A tyrosine on an exposed β-strand was the landmark of this site on 4-diphosphocytidyl-2C-methyl-D-erythritol synthase from Bacteroidota. The binder was a 93-residue minibinder. All structures here were modeled, and the effects on binding are estimates drawn from them that no experiment has tested.

Target sequence: MKNIQNGIILLAAGSSQRIGRPKQLLSYRGSTLVRRSVQIAEATNPAALVVVLGAAADLVKDEIRGQKINLVYNPDFKNGIASSIRCGVDYLLKHYAAIENIIIMVCDQPYVSKKHINRLMEEQRKTDAKIVASSYADQLGVPALFNKTLFKELTLLTGDIGAKKLIQKHRAEAIAIPLSYGEIDVDTEEAYTRLIASTIEKKQLKQRKNDS

Starting binder: MISLEVTESELNGIIKALSKLGEKVKVPGLYMYAKYNPESGTYTFSLVFRTEEKSREELKKIVEALLEGLEEYFDEESEVYQYLKEELEELER

A model of the two together, with the target as the first chain:
């Protein structure tokens, strides 16, 4: 059995321009998006977990207070998501030399689960793949696992496109793991309103069952 | 690189100062990482400063803004504040 060390980078540095308030702090199912994402990542027992802070860093840190996690503050968060990926990768490579894979997660995908992240890790272990990506809406994206052969390419990313560009470049070598509702992200007030409305409908259906 | 052991409360204060710096300066060039130490329950805080692309005037403005932020969240008697102040002022020499 191979003992493969995986690191997780949770990106929580975004400016939330389209929603007008810190999306990391939006409530979902009794917690915030960032707190939920930290809990999911921790539950997979990675060799290392780092949260990348940027926009509203003090408010995000306050929300995850008491969590036993590593942190990076990206001063260049306004330059786009690639700068935050680089900060997280640089941290992991400096402090965890034995890391063989990096998983990149964002906090605005409410349907990402512990099971899904574990599936990415398990699939890499079985296949030795360079990339294990989530598939949704006829495309590949994050959460995605990148083998160490791609770490330098992760540090060379630029702009706002993030890891998706690297996944597409290596599409033929990438393994896809289906993520139900993975296309749903919270990047506008309308998307958040729809997410909350869906939750209310589930509560109302559950209430009717209990009342019968 | 500036490095010290801090409590979570001290780390929170430093993060507040860094967030305030990010509002004042477009590209501060200071990033930090904090490694959690489960044995002590503290953080090893490191502040990394990218000075190669900064003029001395830019560096001075960044240090002044960060010190202003730290003064808002730390007493002047704080050992953490005094250590950071000394190290940051050394960088702008």
């Amino acid at each position: 059995m191979k003992n493969i060390q995986n690191g997780i980078i949770l990106l929580a540095a975004g400016s939330s321009q389209r929603i007008g308030r810190p999306k990391q702090l939006l409530s979902y199912r009794g917690s915030t998006l960032v707190r939920r994402s930290v809990q999911i990542a921790e539950a997979t027992n990675p060799a290392a977990l780092v949260v990348v802070l940027g926009a509203a860093a003090d408010l995000v840190k306050d929300e995850i207070r008491g969590q036993k996690i590593n942190l990076v503050y990206n001063p260049d968060f306004k330059n786009g998501i690639a700068s935050s990926i680089r900060c997280g990768v640089d941290y992991l490579l400096k402090h965890y030399a034995a890391i063989e894979n990096i998983i990149i997660m964002v906090c605005d995908q409410p349907y990402v689960s512990k099971k899904h992240i574990n599936r990415l890790m398990e699939e890499q272990r079985k296949t030795d793949a360079k990339i294990v990506a989530s598939s949704y809406a006829d495309q590949l994206g994050v959460p995605a696992l990148f083998n160490k052969t791609l770490f330098k390419e992760l540090t060379l990313l630029t702009g706002d496109i993030g890891a998706k560009k690297l996944i597409q470049k290596h599409r033929a070598e990438a393994i896809a793991i289906p993520l139900s509702y993975g296309e749903i992200d919270v990047d506008t007030e309308e998307a958040y309103t729809r997410l909350i409305a869906s939750t209310i409908e589930k509560k109302q259906l559950k209430q009717r069952k209990n009342d019968s | 690189m500036i490095s010290l052991e801090v409590t979570e409360s001290e780390l929170n204060g430093i993060i507040k100062a860094l967030s305030k710096l990010g509002e004042k300066v477009k590209v501060p060039g200071l990033y930090m990482y904090a490694k959690y130490n489960p044995e002590s329950g503290t953080y090893t805080f490191s502040l990394v400063f990218r000075t190669e692309e900064k003029s001395r005037e830019e560096l001075k403005k960044i240090v002044e803004a960060l010190l202003e932020g730290l003064e808002e969240y730390f007493d002047e008697e704080s050992e953490v504040y005094q250590y950071l102040k000394e190290e940051l002022e050394e960088l702008e020499r």

That tyrosine was the target's Y73. In the starting complex, M32 and A34 of the binder's second strand made backbone hydrogen bonds with Y73 and L71. The binder's first helix lay against the target's A57, D58 and K61, while binder Y33 reached the other way, toward V72, Y91, K94 and H95. Each mutant was built on the incumbent, the best design at that point. All mutations named are in the binder.

E8D, in the first helix, was predicted to stabilize the complex. The glutamate had formed a salt bridge with the target's K61 and a hydrogen bond to the backbone of G66. The aspartate gave up that hydrogen bond but paired with both K61 and R65. Engaging two positive side chains may have outweighed its new proximity to the target's negative D62. This mutant became the incumbent.

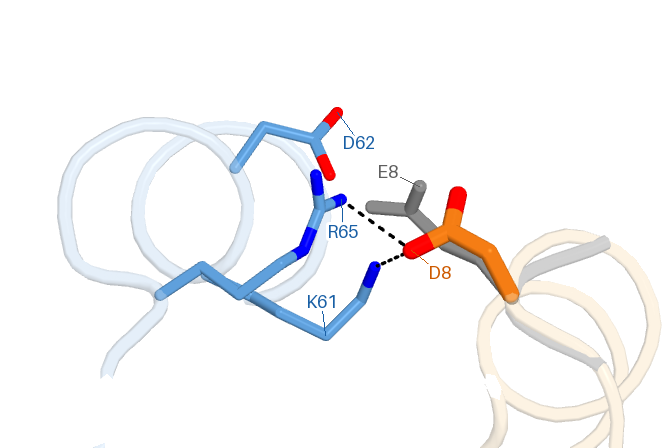
E8D near the target's K61, D62 and R65, with the old side chain in gray, the new one in orange and target residues in blue. Dashes in these pictures mark polar contacts in a single prediction; the text counts only contacts that most of the models share.

I15F with R50I gave a large predicted loss. I15, in the first helix, had rested against the target's K61 and Y73, and phenylalanine spread onto its L53, A57 and L71 as well. Binder D8, however, lost its salt bridge with R65. Loop position 50 had no persistent contact with either side chain. The bulky ring may have shifted the helix, though the two mutations could not be separated.

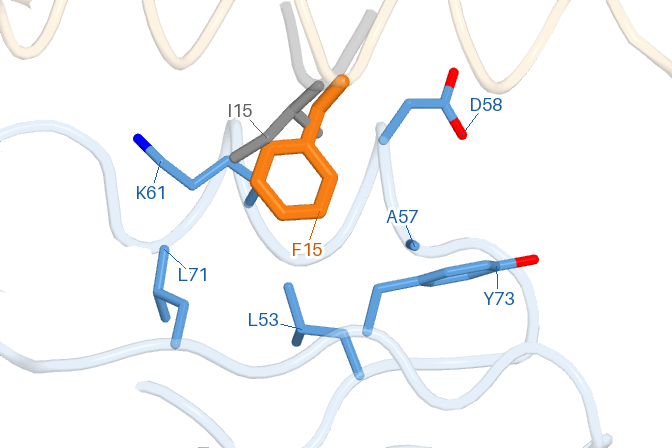
I15F among the target's L53, A57, D58, K61, L71 and Y73.

Y33L with Y43L was far less likely to bind, by the model. Y33 had lain against the target's V72, Y91 and H95 and hydrogen-bonded to H95. Y43, on the third strand, had touched K61 and hydrogen-bonded to R65. The mutant could not be placed reliably on the target, so there were no new contacts to read, and either mutation or both could have been responsible.

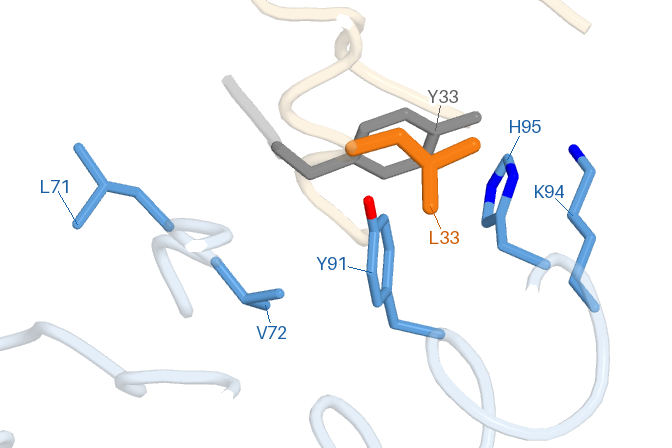
Y33L with the target's L71, V72, Y91, K94 and H95.

K26G with L30V left predicted binding about where it was. Loop residue K26 had leaned on the target's N79, and L30, in the second strand, on P75. Their smaller replacements only grazed the target, while binder Y31 picked up a contact with N74 and a hydrogen bond to D76. Either the lost packing mattered little or these gains made up for it. The incumbent was kept.

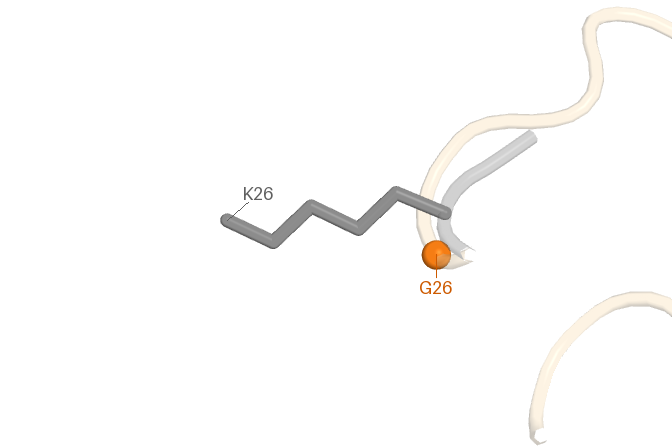
K26G, with no target residue near enough to be drawn.

E52Y was level with the incumbent by the score. Neither glutamate nor tyrosine at this loop position held a lasting contact with the target, which fitted the lack of effect. The mutation was not adopted here.

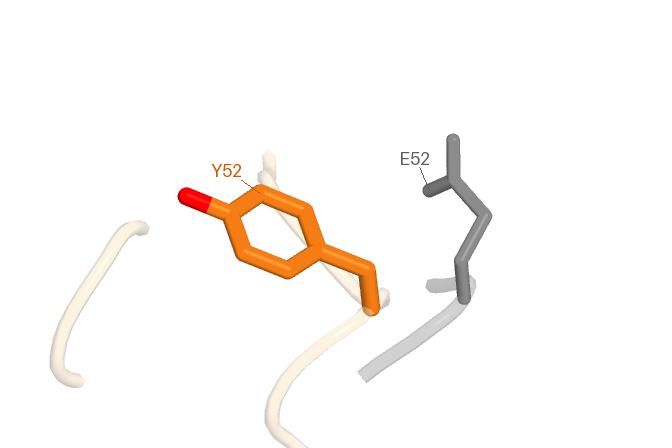
E52Y, with no target residue within drawing range.

Together, S19K, P28Q and K35N were predicted to destabilize the complex severely. All three original residues had been marginal: helix residue S19 brushed the target's Y73, loop residue P28 its D76, and strand residue K35 its Q67, I69, N70 and Y96. The mutant had no dependable bound arrangement, and those faint contacts did not explain so large a loss.

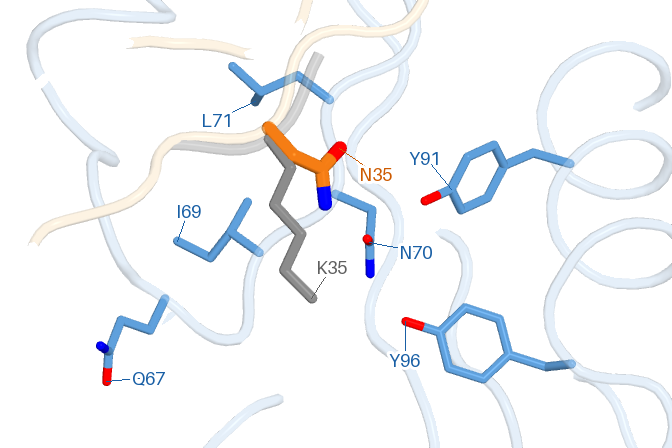
K35N with the target's Q67, I69, N70, L71, Y91 and Y96.

The combination of I15F, K20R and E53L was expected to be a weaker binder. Binder positions 20 and 53 stayed out of steady contact before and after. F15 touched the target's L53, A57, D58, K61 and L71 but gave up the isoleucine's packing on Y73, and binder V27 came away from P75. Suspicion fell on the phenylalanine as the only mutation at the interface, although it was not isolated.

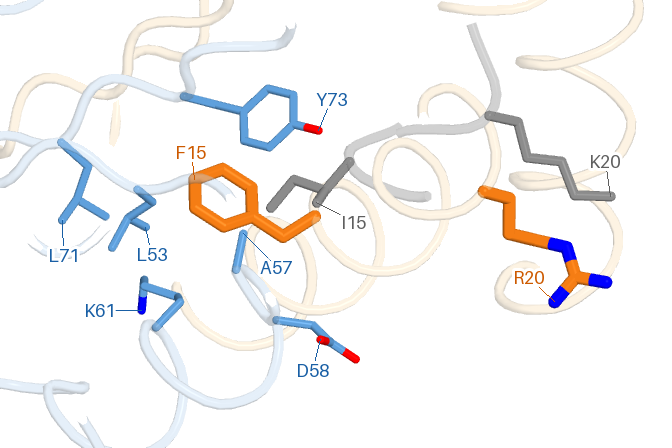
I15F and K20R, shown with the target's L53, A57, D58, K61, L71 and Y73.

L30R alone was far inferior by the score. The arginine kept the leucine's contact with the target's P75 and added a salt bridge with D76. Elsewhere, binder V27 left P75, Y36 left R65 and Y43 left K61. A long, charged side chain here may have disturbed how the whole sheet was seated, at a cost that one exposed ion pair could not repay.

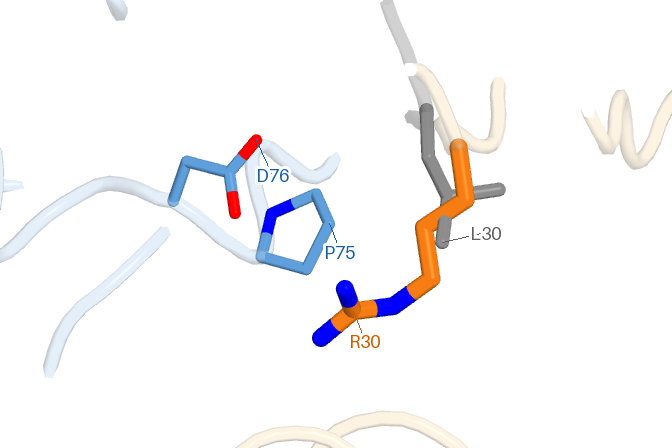
L30R beside the target's P75 and D76.

Y33F made no appreciable difference to predicted binding. Phenylalanine kept the packing on the target's V72, Y91 and H95 without the hydrogen bond to H95, which suggested that the hydroxyl was dispensable. Binder Y36 and Y43 lost the same packing as with L30R, so those losses alone were unlikely to explain that earlier result. The incumbent stayed.

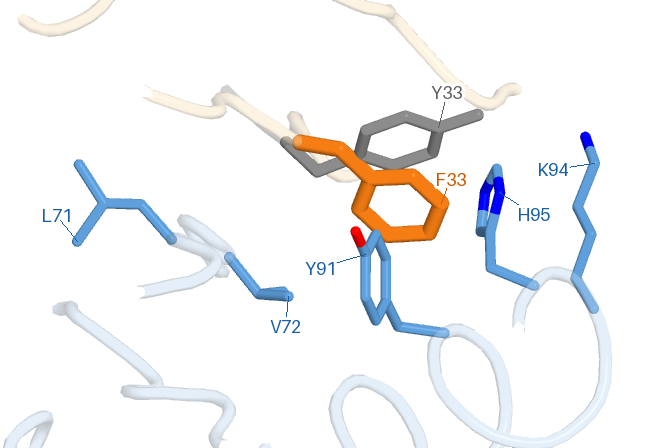
Y33F facing the target's L71, V72, Y91, K94 and H95.

A predicted loss followed from E23D, Y33L and Y36Q. In the first helix, D23 formed a salt bridge with the target's K78, which the glutamate had only skimmed. L33 still touched V72, Y91 and H95, without the hydrogen bond. On the same strand, Q36 traded the tyrosine's packing against R65 for a hydrogen bond to the backbone of G66. The new polar contacts may have been worth less than the aromatic rings, but no single mutation could be blamed.

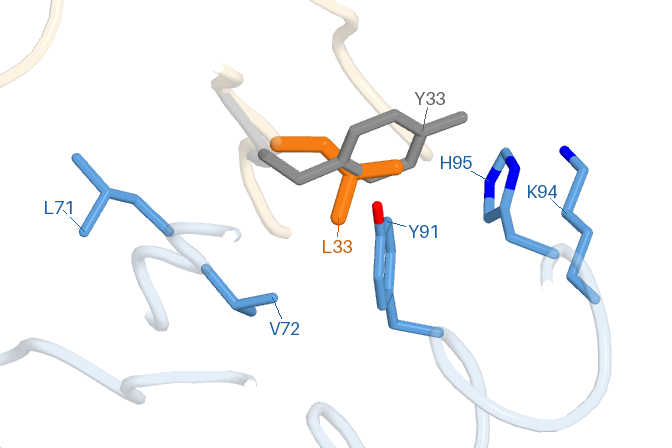
Y33L in the setting of the target's L71, V72, Y91, K94 and H95.

Y33V with E52Y was expected to be a stronger binder. Of the tyrosine's partners on the target, valine kept only Y91, while binder Y31 gained a hydrogen bond to D90. Y52 again made no lasting contact, and since E52Y alone had been neutral, the valine was the likelier cause. Being small and β-branched, it may have suited the strand and let Y31 settle closer, in a way that leucine and the aromatic residues had not. Both mutations were carried forward.

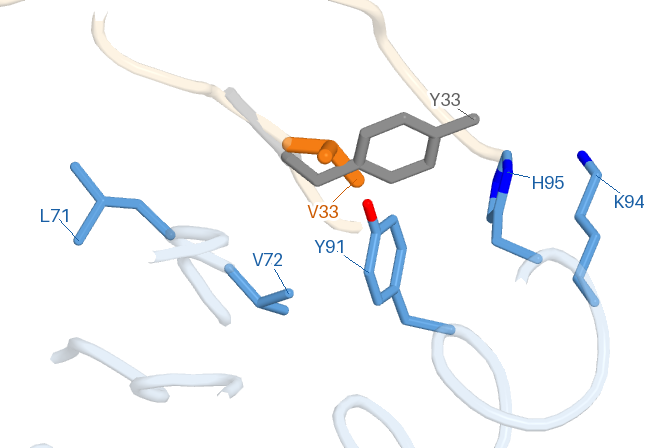
Y33V alongside the target's L71, V72, Y91, K94 and H95.

The loop mutations P28Q, R50I and E53L brought a predicted gain. In the incumbent, R50 had formed a salt bridge with the target's D90 but sat near the like charge of K94. Isoleucine shed both charge interactions and kept the packing on D90. Binder L53 lay against the target's R86, where the glutamate had made no steady contact, and Q28 skimmed D76 and N79, much as the proline had skimmed D76.

Binder Y31 gained packing and a hydrogen bond to the backbone at the target's Y91, and V48 reached K94, while V27 and L30 lost contacts with D76 and P75. Nonpolar side chains may have fitted better against this helix of mixed charges, but the credit belonged to the set, and each mutation had also appeared in a losing mutant. All three entered the incumbent.

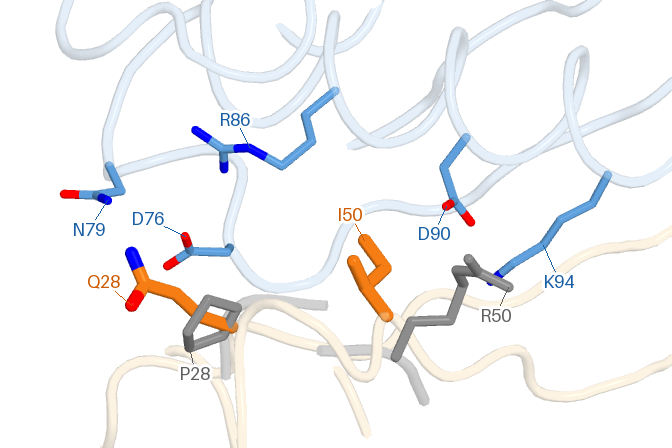
R50I and P28Q with the target's D76, N79, R86, D90 and K94.

I15F with L30V was less likely to bind, by the model. F15 kept the isoleucine's contacts with the target's A57, K61 and Y73 and added its L53 and D58, while binder Y43 gained packing on K61 and L71. Position 30 only grazed P75 either way. Because L30V had been tolerated in an earlier pair, the phenylalanine was again the likelier liability, perhaps too bulky despite its wider reach.

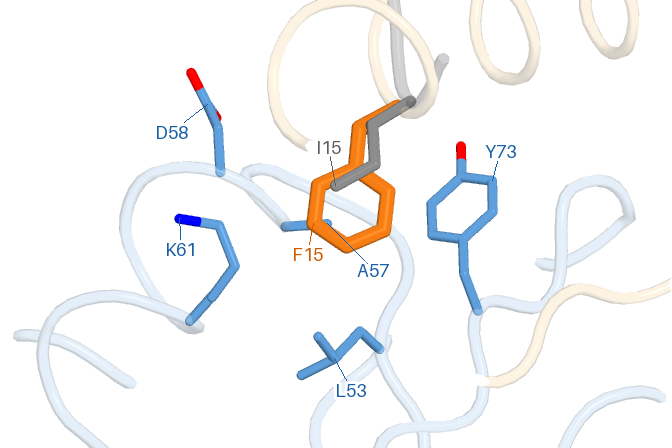
I15F against the target's L53, A57, D58, K61 and Y73.

With P38T, the score hardly moved. The loop proline had rested on the target's Q67, and threonine hydrogen-bonded to that residue through both backbone and side chain. Such bonds at an exposed edge compete with water, which may be why they brought no advantage. The proline was retained.

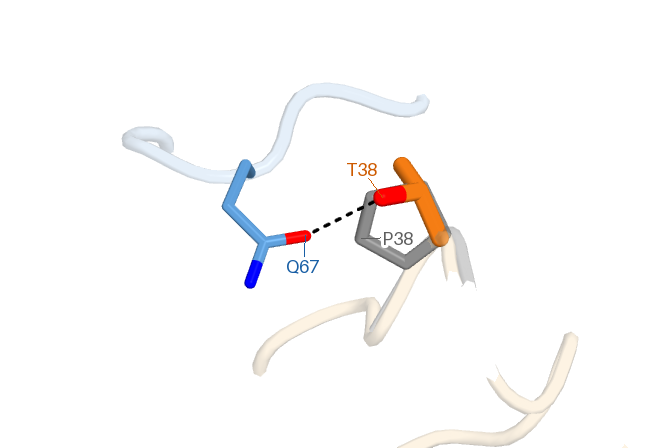
P38T next to the target's Q67.

S19K with T51E was predicted to destabilize the complex. Like the serine, K19 only brushed the target's Y73, and loop position 51 had no steady partner before or after. Binder L53 lost its packing on R86, possibly because the nearby glutamate altered the loop, but the contacts offered no firm explanation.

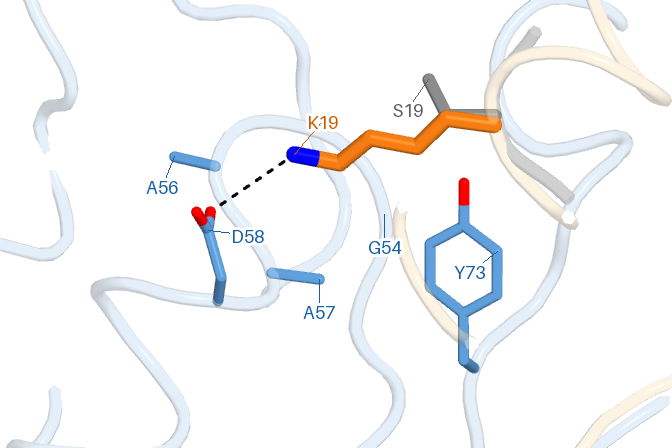
S19K near the target's G54, A56, A57, D58 and Y73.

The best design overall carried E8D, P28Q, Y33V, R50I, E52Y and E53L. It was far superior to the starting binder by the score, and its interface was modeled with confidence.

Final binder: MISLEVTDSELNGIIKALSKLGEKVKVQGLYMVAKYNPESGTYTFSLVFITYLKSREELKKIVEALLEGLEEYFDEESEVYQYLKEELEELER

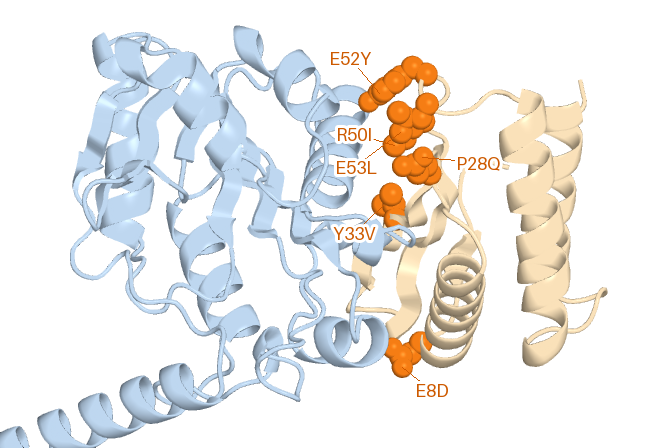
The final complex, with the target in pale blue, the binder in pale orange and the side chains that differ from the start as orange spheres.

For this target, the predictions favored a binder strand paired through M32 and A34 with the target's Y73 and L71, with nonpolar I15, L18 and M32 gathered around Y73. At the target's K61 and R65 they favored a short acidic side chain at binder position 8, accompanied in the best design by N12, Y36 and Y43. Across the target's R86, D90, Y91 and K94, the preferred arrangement was a tyrosine at binder position 31 that both packed and hydrogen-bonded, a small valine at 33, and aliphatic side chains at 48, 50 and 53.

The clearest thing to avoid was arginine at binder position 30. Phenylalanine at 15, lysine at 19 and leucine at 33 appeared only in predicted losses, and the mutants replacing Y36 or Y43 also fell behind, though all of these came with other mutations. Extra polar contacts to the target's D76, K78 or Q67 did not by themselves signal stronger predicted binding.